Engineer: How does an antibody grip a mostly helical surface where small alanines and greasy side chains lie among charged ones? The target is a zinc finger DksA/TraR C4-type domain-containing protein.

Target sequence: MTVAIHQTEAVADEPLELLRGMLAEQFALHTARLAELAVSEGLPDGGEDQHTLDVLATASRQAIRDAARALQRMAEGTYGLCENCHQSIPLGRLRAMPDARYCTRCRPHIGRRRWT

Starting heavy and light chains: VH: QVQLQQSDAELVKPGASVKISCKASGYTFTDSGAHWAKQKPEQGLEWIGYIGPTYGGAKYNEKFKGKATLTADKSSSTAYMQLNSLTSEDSAVYFCKRSIHDHWGQGTTLTVSS VL: DIQMTQSPASLSVSVGETVTITCRASENIDNILAWYQQKQGKSPQLLVYAASILADGVPSRFSGSGSGTQYSLKINSLQSEDFGSYYCQHFYDLPYTFGGGTRLEIK

Here is the predicted structure of the unmutated complex.
Amino acid sequence: MTVAIHQTEAVADEPLELLRGMLAEQFALHTARLAELAVSEGLPDGGEDQHTLDVLATASRQAIRDAARALQRMAEGTYGLCENCHQSIPLGRLRAMPDARYCTRCRPHIGRRRWT
Amino acid sequence: QVQLQQSDAELVKPGASVKISCKASGYTFTDSGAHWAKQKPEQGLEWIGYIGPTYGGAKYNEKFKGKATLTADKSSSTAYMQLNSLTSEDSAVYFCKRSIHDHWGQGTTLTVSS
Amino acid sequence: DIQMTQSPASLSVSVGETVTITCRASENIDNILAWYQQKQGKSPQLLVYAASILADGVPSRFSGSGSGTQYSLKINSLQSEDFGSYYCQHFYDLPYTFGGGTRLEIK
């Protein structure tokens, strides 16, 4: 997808459709993962300890919110614009993190180790 | 493509048990468990419960505790719901489904008649 | 348990009208809500997920909105194929309860 200021479908239909599919899958996967985590509590030998379950559930709930927000921004025509500075987020960053809300200058890279 | 194929309609007598199956295809079964819902004729949908495919944990609507038992078989990608001590109130169509934005199974009609 | 209160229970309307169906959750569900359409004798089919995102292939005359505890499904310029039953369901926490449903009938 060519990064477009207007985020119109005429600019990059195929990359946007791919990203929409990825976000829809992330939303469904994490919703399903939360259900699995909720029924895994207290299972001996076959499940995760409670601390790990809490960490995973927190991460999954945040992933659901981020995916839904990104999908909503696609419907509104603002997807791919940094929520702080309104500059385009590079396509490479969106392909790696379809739910990204900010460009690298406005927010530290999510998922990057801080010593790098 | 995702498909959920449910077992055929059942006609049973009160007091019996029945086991309804839901065979999944088109996705990795362990990525999403199965939800079950009940719909009596001309009535709304009730959520029965969820069965997780990885460790076999289940969560039930309080109304269906003791009535329904949910299991899953990872090797066949099939979820099951057993309904016990059947009465005419259990006559309904039962659906399985995978996730929030997934297709539903075709439904299994259960008729409990003396 | 989160309860979903859906209204109206039924509507009698004509083709071409605009319809709004609402669901109220007993507590915040963070837009983790779906709308389904069910035609008689058929399985429900997804219309909207995440409160406002149209499922693939759903006509643009359908739209979802809301946040927190209040959600709506709107059908603009109703078509004859839109008659049937509509349900909301939340997926915030188990149990995933349904709204009571709305039967949409031809006037």
């Amino acid at each position: 997808m060519t990064v477009a200021i207007h985020q119109t479908e005429a600019v990059a239909d195929e990359p946007l459709e791919l990203l929409r599919g990825m976000l829809a899958e992330q939303f469904a996967l994490h919703t399903a993962r939360l259900a699995e985590l909720a029924v895994s509590e207290g299972l001996p030998d076959g499940g995760e300890d409670q601390h790990t379950l809490d960490v995973l559930a927190t991460a999954s709930r945040q992933a659901i919110r981020d995916a839904a927000r990104a999908l909503q921004r696609m419907a509104e025509g603002t997807y791919g614009l940094c929520e702080n500075c309104h500059q385009s987020i590079p396509l490479g960053r969106l392909r790696a993190m379809p739910d990204a809300r900010y460009c690298t200058r406005c927010r530290p890279h999510i998922g990057r180790r801080r010593w790098t | 493509q995702v498909q959920l194929q449910q077992s055929d309609a059942e006609l049973v007598k009160p007091g019996a048990s029945v086991k309804i199956s839901c065979k999944a295809s088109g996705y990795t079964f362990t990525d999403s468990g199965a939800h079950w819902a009940k719909q009596k004729p001309e009535q709304g949908l009730e959520w029965i419960g969820y069965i997780g495919p990885t460790y076999g944990g289940a969560k039930y609507n309080e109304k269906f505790k003791g009535k329904a038992t949910l299991t899953a078989d990872k090797s066949s990608s099939t979820a099951y719901m057993q309904l016990n001590s059947l009465t005419s109130e259990d006559s309904a169509v039962y659906f399985c489904k995978r996730s929030i934005h997934d297709h539903w199974g075709q439904g299994t009609t259960l008729t409990v008649s003396s | 348990d989160i309860q979903m209160t859906q209204s109206p229970a039924s509507l009698s309307v004509s083709v071409g009208e605009t319809v709004t169906i609402t669901c109220r959750a007993s507590e915040n569900i963070d837009n983790i809500l779906a709308w389904y359409q069910q035609k008689q004798g058929k399985s429900p089919q997804l219309l909207v997920y995440a409160a406002s995102i149209l499922a693939d292939g759903v006509p643009s005359r359908f739209s979802g909105s809301g946040s927190g505890t209040q959600y709506s499904l709107k059908i603009n310029s109703l078509q004859s194929e839109d008659f049937g039953s509509y349900y909301c369901q939340h997926f915030y926490d188990l149990p995933y309860t349904f709204g009571g449903g709305t039967r949409l009938e031809i006037k």

Analyst: It has to cover the nonpolar patches while giving nearby charges suitable partners. Every structure and binding change here is computed, not measured. Numbering runs sequentially along each chain, not by an antibody scheme.

Engineer: What happens with lysine in place of heavy Tyr50 and valine in place of light Phe91?

Analyst: Computed binding goes down sharply, and no reliable pose emerges. Tyr50 normally lies against target Ala35 and Val39 and hydrogen-bonds to Glu36, while Phe91 meets target Thr31. Either substitution could be responsible.

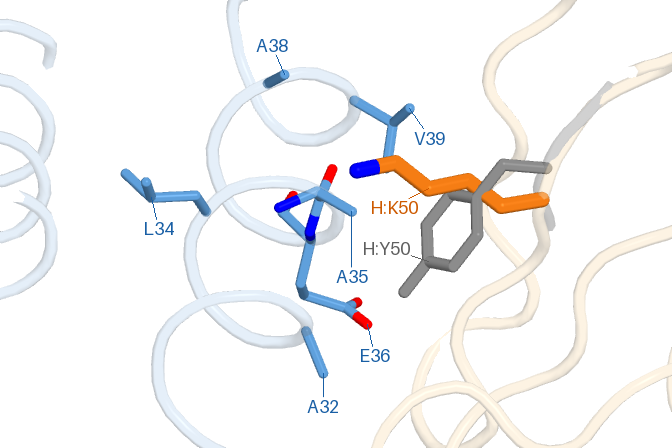
Lysine in place of heavy Tyr50, overlaid on the earlier pose near target Ala35, Glu36 and Val39, with the old side chain gray, the new orange and the target blue. Here and below, any dashes link polar atoms that lie close in one sampled model; the text goes by what most predictions agree on, which may be fewer bonds.

Engineer: Serine in place of heavy Gly52, with phenylalanine in place of light Tyr92?

Analyst: The pair is predicted to be neutral and is not kept. Ser52 adds a hydrogen bond to target Glu36 and packing on Val39, while heavy Asp31 loses target Leu29. Phe92 retains tyrosine's packing and backbone hydrogen bond with target Arg61, neither needing the hydroxyl.

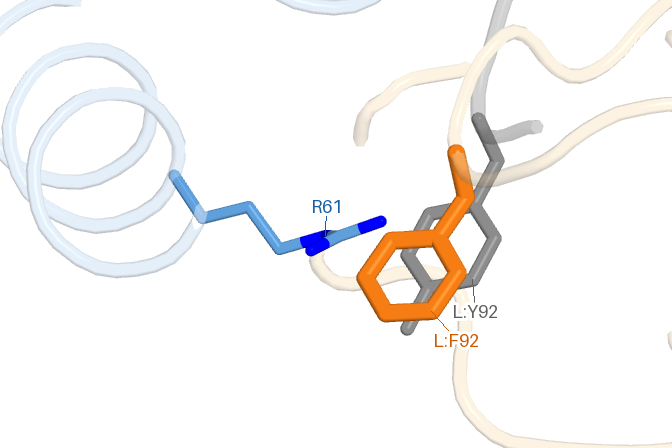
Phenylalanine in place of light Tyr92, beside target Arg61.

Engineer: Methionine in place of heavy Tyr50?

Analyst: This is computed to be strongly unfavorable, leaving the pose uncertain. Methionine has neither a flat ring to cover target Ala35 and Val39 nor a hydroxyl for Glu36, so greasiness alone seems insufficient.

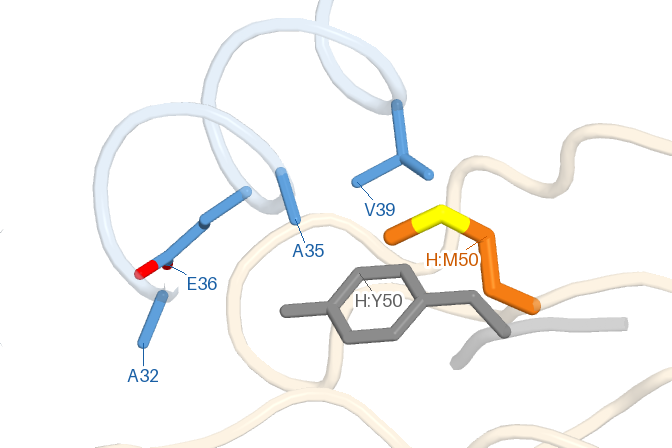
Methionine in place of heavy Tyr50, near target Ala35, Glu36 and Val39.

Engineer: Aspartate in place of both heavy Gly57 and light Ser52?

Analyst: Computed binding goes far down, without a dependable pose. The original residues only graze the target, Gly57 at Val39 and Leu43, Ser52 at Gln72. Charge beside that nonpolar pair may be costly, but the substitutions cannot be separated.

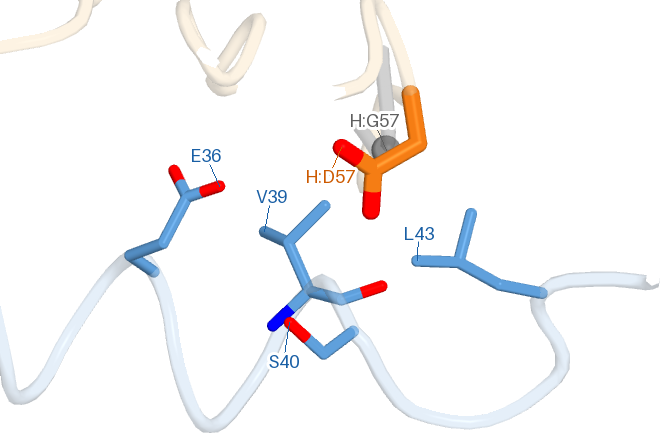
Aspartate in place of heavy Gly57, near target Val39 and Leu43.

Engineer: Tryptophan in place of heavy Gly52, plus serine in place of heavy Tyr55?

Analyst: The mutant is predicted to be highly deleterious, with no settled pose. Tryptophan may crowd target Glu36 and Val39, and serine removes a ring that contacts target Leu43 and hydrogen-bonds to the Gly46 backbone.

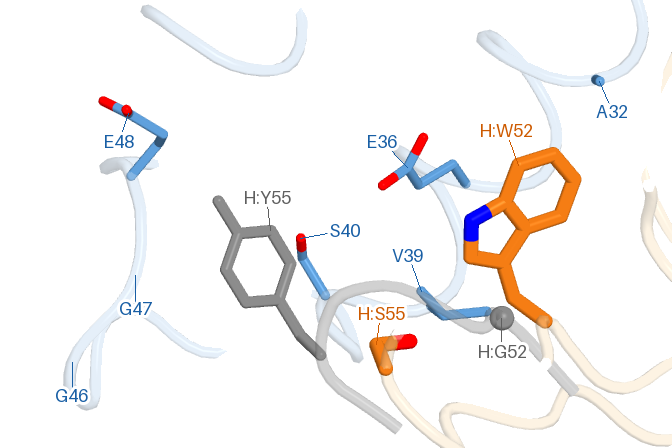
Tryptophan in place of heavy Gly52 and serine in place of heavy Tyr55, near target Glu36, Val39 and Gly46.

Engineer: Leucine in place of heavy Pro53, with phenylalanine in place of light Tyr92?

Analyst: Computed binding goes up, and this becomes the working design. Leu53 makes a backbone hydrogen bond to target Glu36, plausibly using the amide hydrogen that proline lacks. Phe92 keeps its hold on target Arg61. Heavy Tyr55 gains target Ser40, while contacts of heavy Asp31 with Leu29 and light Leu94 with Ala35 disappear. The new bond is an attractive explanation, though leucine is not tested alone.

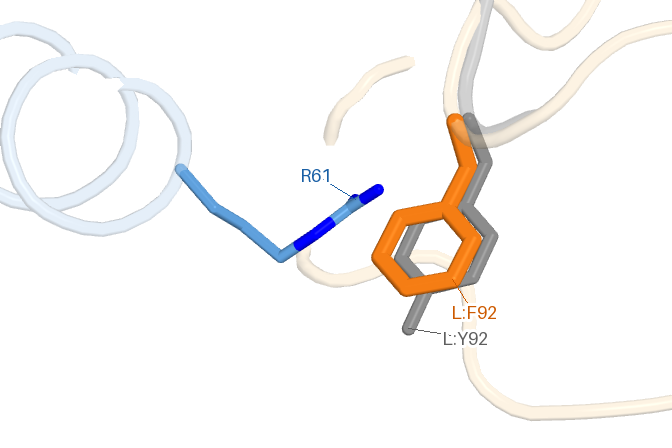
Phenylalanine in place of light Tyr92, next to target Arg61.

Engineer: Proline in place of heavy Ala58?

Analyst: It is computed to be very unfavorable. Alanine's slight contact with target Val39 goes, and heavy Leu53 and Thr54 both lose their backbone bonds to target Glu36. Proline probably distorts the loop, and new packing of light Tyr96 on target Ala35 does not compensate.

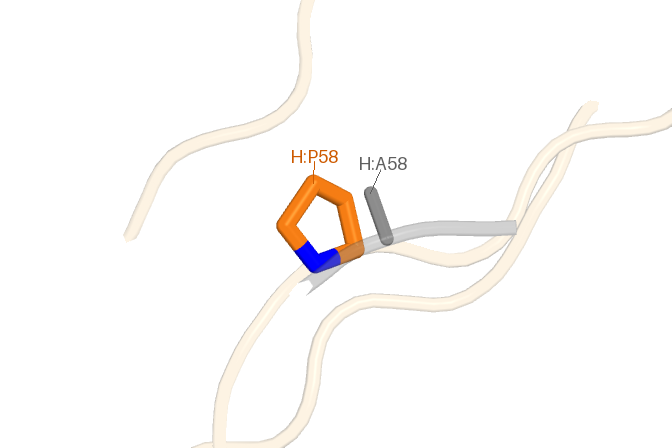
Proline in place of heavy Ala58, with the old binder overlaid on the new pose and no target residue close enough to draw.

Engineer: Valine in place of heavy Thr30, and alanine in place of light Leu94?

Analyst: Together they are predicted to be deleterious. Val30 gains only a glancing contact with target Leu29. Ala94 loses leucine's packing on target Ala38, and the salt bridge from light Asp93 to target Arg61 breaks, suggesting a loosened light-chain loop.

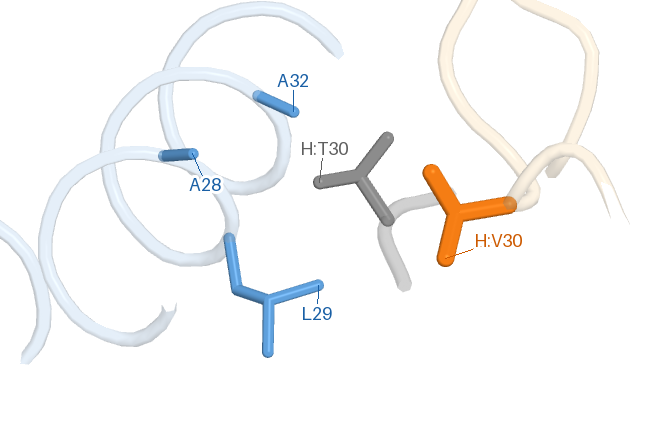
Valine in place of heavy Thr30, near target Ala28, Leu29 and Ala32.

Engineer: Lysine in place of heavy Thr54?

Analyst: Computed binding is essentially unchanged, so threonine stays. Lysine forms no salt bridge with target Glu36 and gives up threonine's packing and backbone bond there. The contacts do not explain why this costs so little.

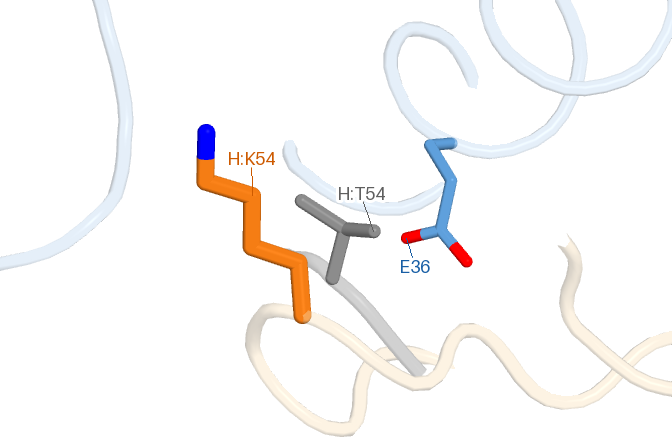
Lysine in place of heavy Thr54, beside target Glu36.

Engineer: Leucine in place of heavy Tyr55, with tyrosine back in place of light Phe92?

Analyst: The combination is predicted to be neutral and is set aside. Leu55 trades packing on target Glu36, Leu37 and Ser40 for Leu43, perhaps an even exchange. Either ring at light 92 contacts target Arg61 alike.

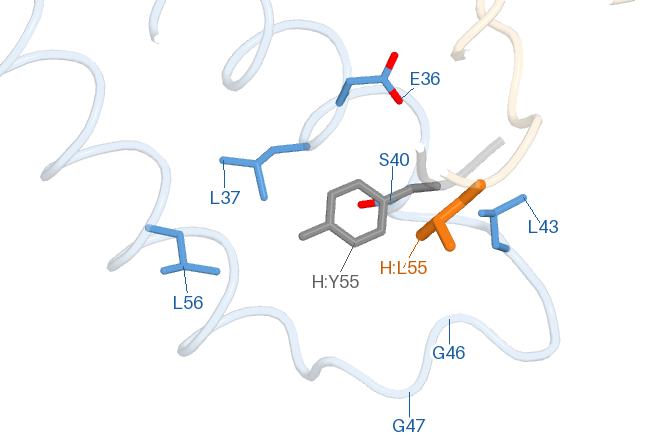
Leucine in place of heavy Tyr55, near target Glu36, Leu37, Ser40 and Leu43.

Engineer: Tyrosine in place of light Leu94?

Analyst: Computed binding goes down. Like alanine, tyrosine loses the contact with target Ala38, although heavy Lys59 now reaches that residue. Leucine's size and shape appear to fit better than either.

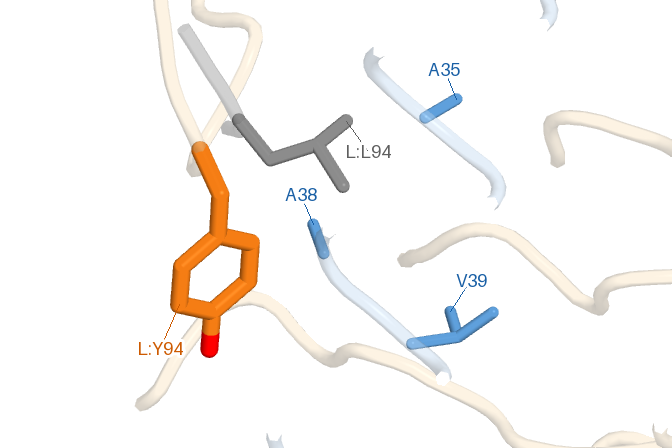
Tyrosine in place of light Leu94, near target Ala35, Ala38 and Val39.

Engineer: Serine in place of heavy His101?

Analyst: That is computed to be unfavorable. Histidine hydrogen-bonds to the target's Ala24 backbone and rests on Ala24 and Ala28. Serine just brushes Ala28, apparently too short for either job.

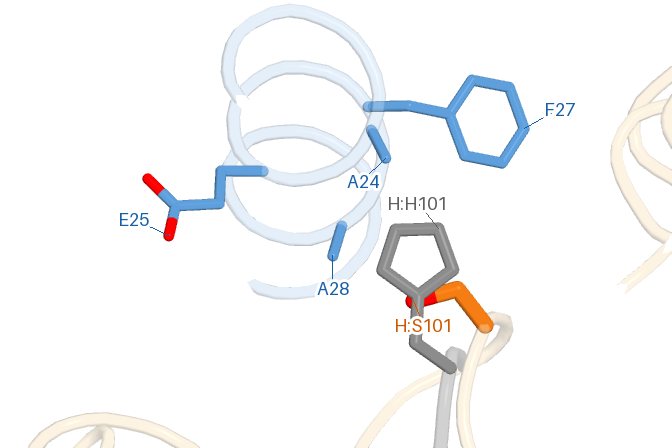
Serine in place of heavy His101, near target Ala24 and Ala28.

Engineer: Threonine in place of heavy Ala58, together with serine in place of heavy His101?

Analyst: This mutant is also predicted to be deleterious. Thr58 skims target Val39 as alanine does, and heavy Tyr50 loses packing on target Glu36. Serine again forfeits the Ala24 contacts, which could account for the decline.

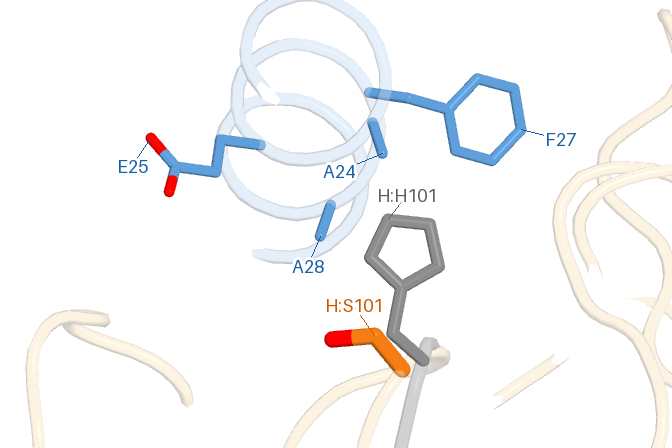
Serine in place of heavy His101, facing target Ala24, Phe27 and Ala28.

Engineer: Isoleucine in place of heavy Gly57, and tyrosine in place of heavy Ile100?

Analyst: Computed binding goes down steeply, with no trustworthy pose. Tyrosine may be too bulky where Ile100 fits against target Phe27 and Ala28. Alternatively, the loop may need glycine's flexibility, since both mutants replacing Gly57 fare badly.

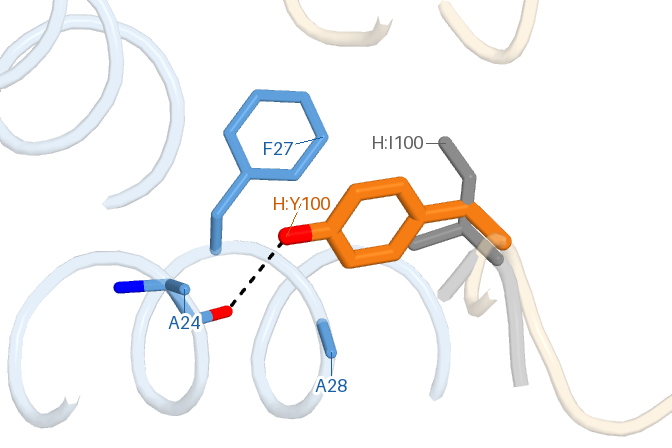
Tyrosine in place of heavy Ile100, near target Ala24, Phe27 and Ala28.

Engineer: Isoleucine in place of light Phe91?

Analyst: The substitution is predicted to be beneficial and joins the working design. Phenylalanine by now hardly reaches target Thr31, whereas isoleucine packs against Phe27, and light Leu94 regains target Ala35. The compact, branched side chain probably lets this loop seat more closely.

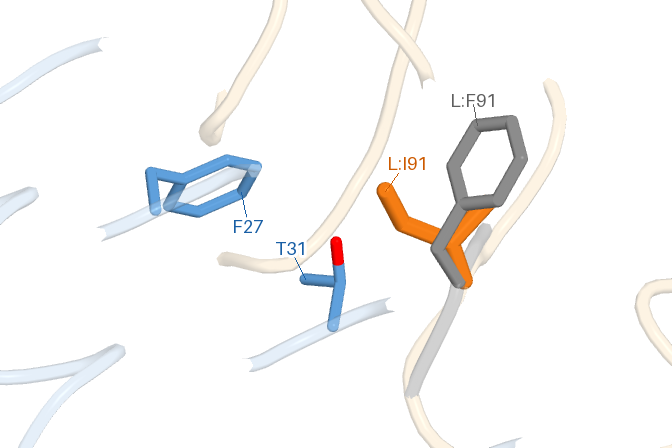
Isoleucine in place of light Phe91, near target Phe27 and Thr31.

Engineer: Tyrosine in place of heavy Ala58, with tryptophan in place of light Tyr49?

Analyst: The pair is computed to be strongly unfavorable, despite new contacts. Tyr58 reaches target Glu41 and Gly42, heavy Lys65 forms a salt bridge with Glu41, and Trp49 adds target Ala24 to Phe27 and Leu71. However, light Ile91 loses Phe27 and heavy Tyr55 loses target Ser40, so the added bulk may displace better packing.

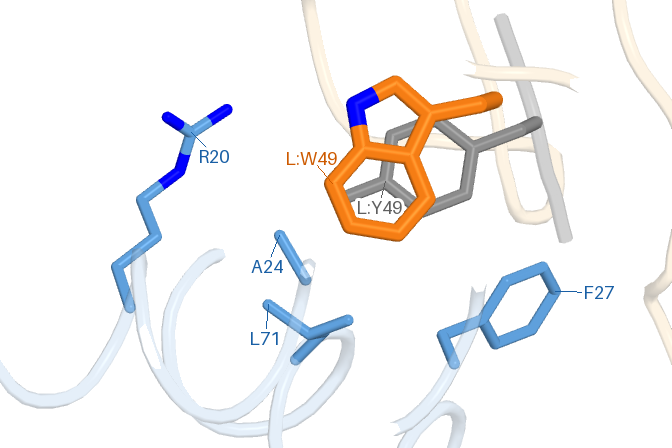
Tryptophan in place of light Tyr49, near target Ala24, Phe27 and Leu71.

Engineer: Which design comes out best?

Analyst: The one carrying heavy Leu53, light Ile91 and light Phe92. Its computed binding is far above the starting design's, with a confidently predicted interface.

Final sequences: VH: QVQLQQSDAELVKPGASVKISCKASGYTFTDSGAHWAKQKPEQGLEWIGYIGLTYGGAKYNEKFKGKATLTADKSSSTAYMQLNSLTSEDSAVYFCKRSIHDHWGQGTTLTVSS VL: DIQMTQSPASLSVSVGETVTITCRASENIDNILAWYQQKQGKSPQLLVYAASILADGVPSRFSGSGSGTQYSLKINSLQSEDFGSYYCQHIFDLPYTFGGGTRLEIK

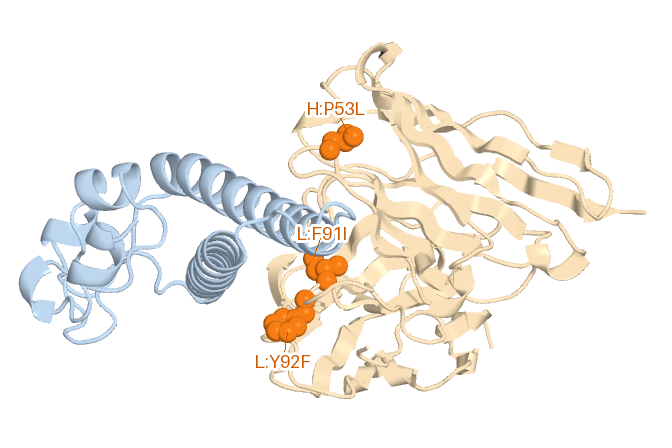
The whole final complex, with the target pale blue, the binder pale orange and the changed side chains as orange spheres.

Engineer: So what does this target want from a binder?

Analyst: The predictions favor surrounding target Glu36 with hydrogen bonds, from tyrosine at heavy 50 and the backbone of heavy 53 to 55. Target Phe27 suits close nonpolar packing from heavy Ile100 and light Tyr49, Ala50 and Ile91. Histidine at heavy 101 reaches target Ala24, and leucine at light 94 covers Ala35 and Ala38. The target's arginines pair with light-chain aspartates, Arg65 with Asp30 and Arg61 with Asp93, while either phenylalanine or tyrosine serves at light 92.

The predictions argue against replacing heavy Tyr50, heavy His101 or light Leu94, and against proline at heavy 58. Less certainly, because the evidence comes from paired substitutions, they discourage bulk at heavy 52, 57 and 58 or extra bulk around target Phe27.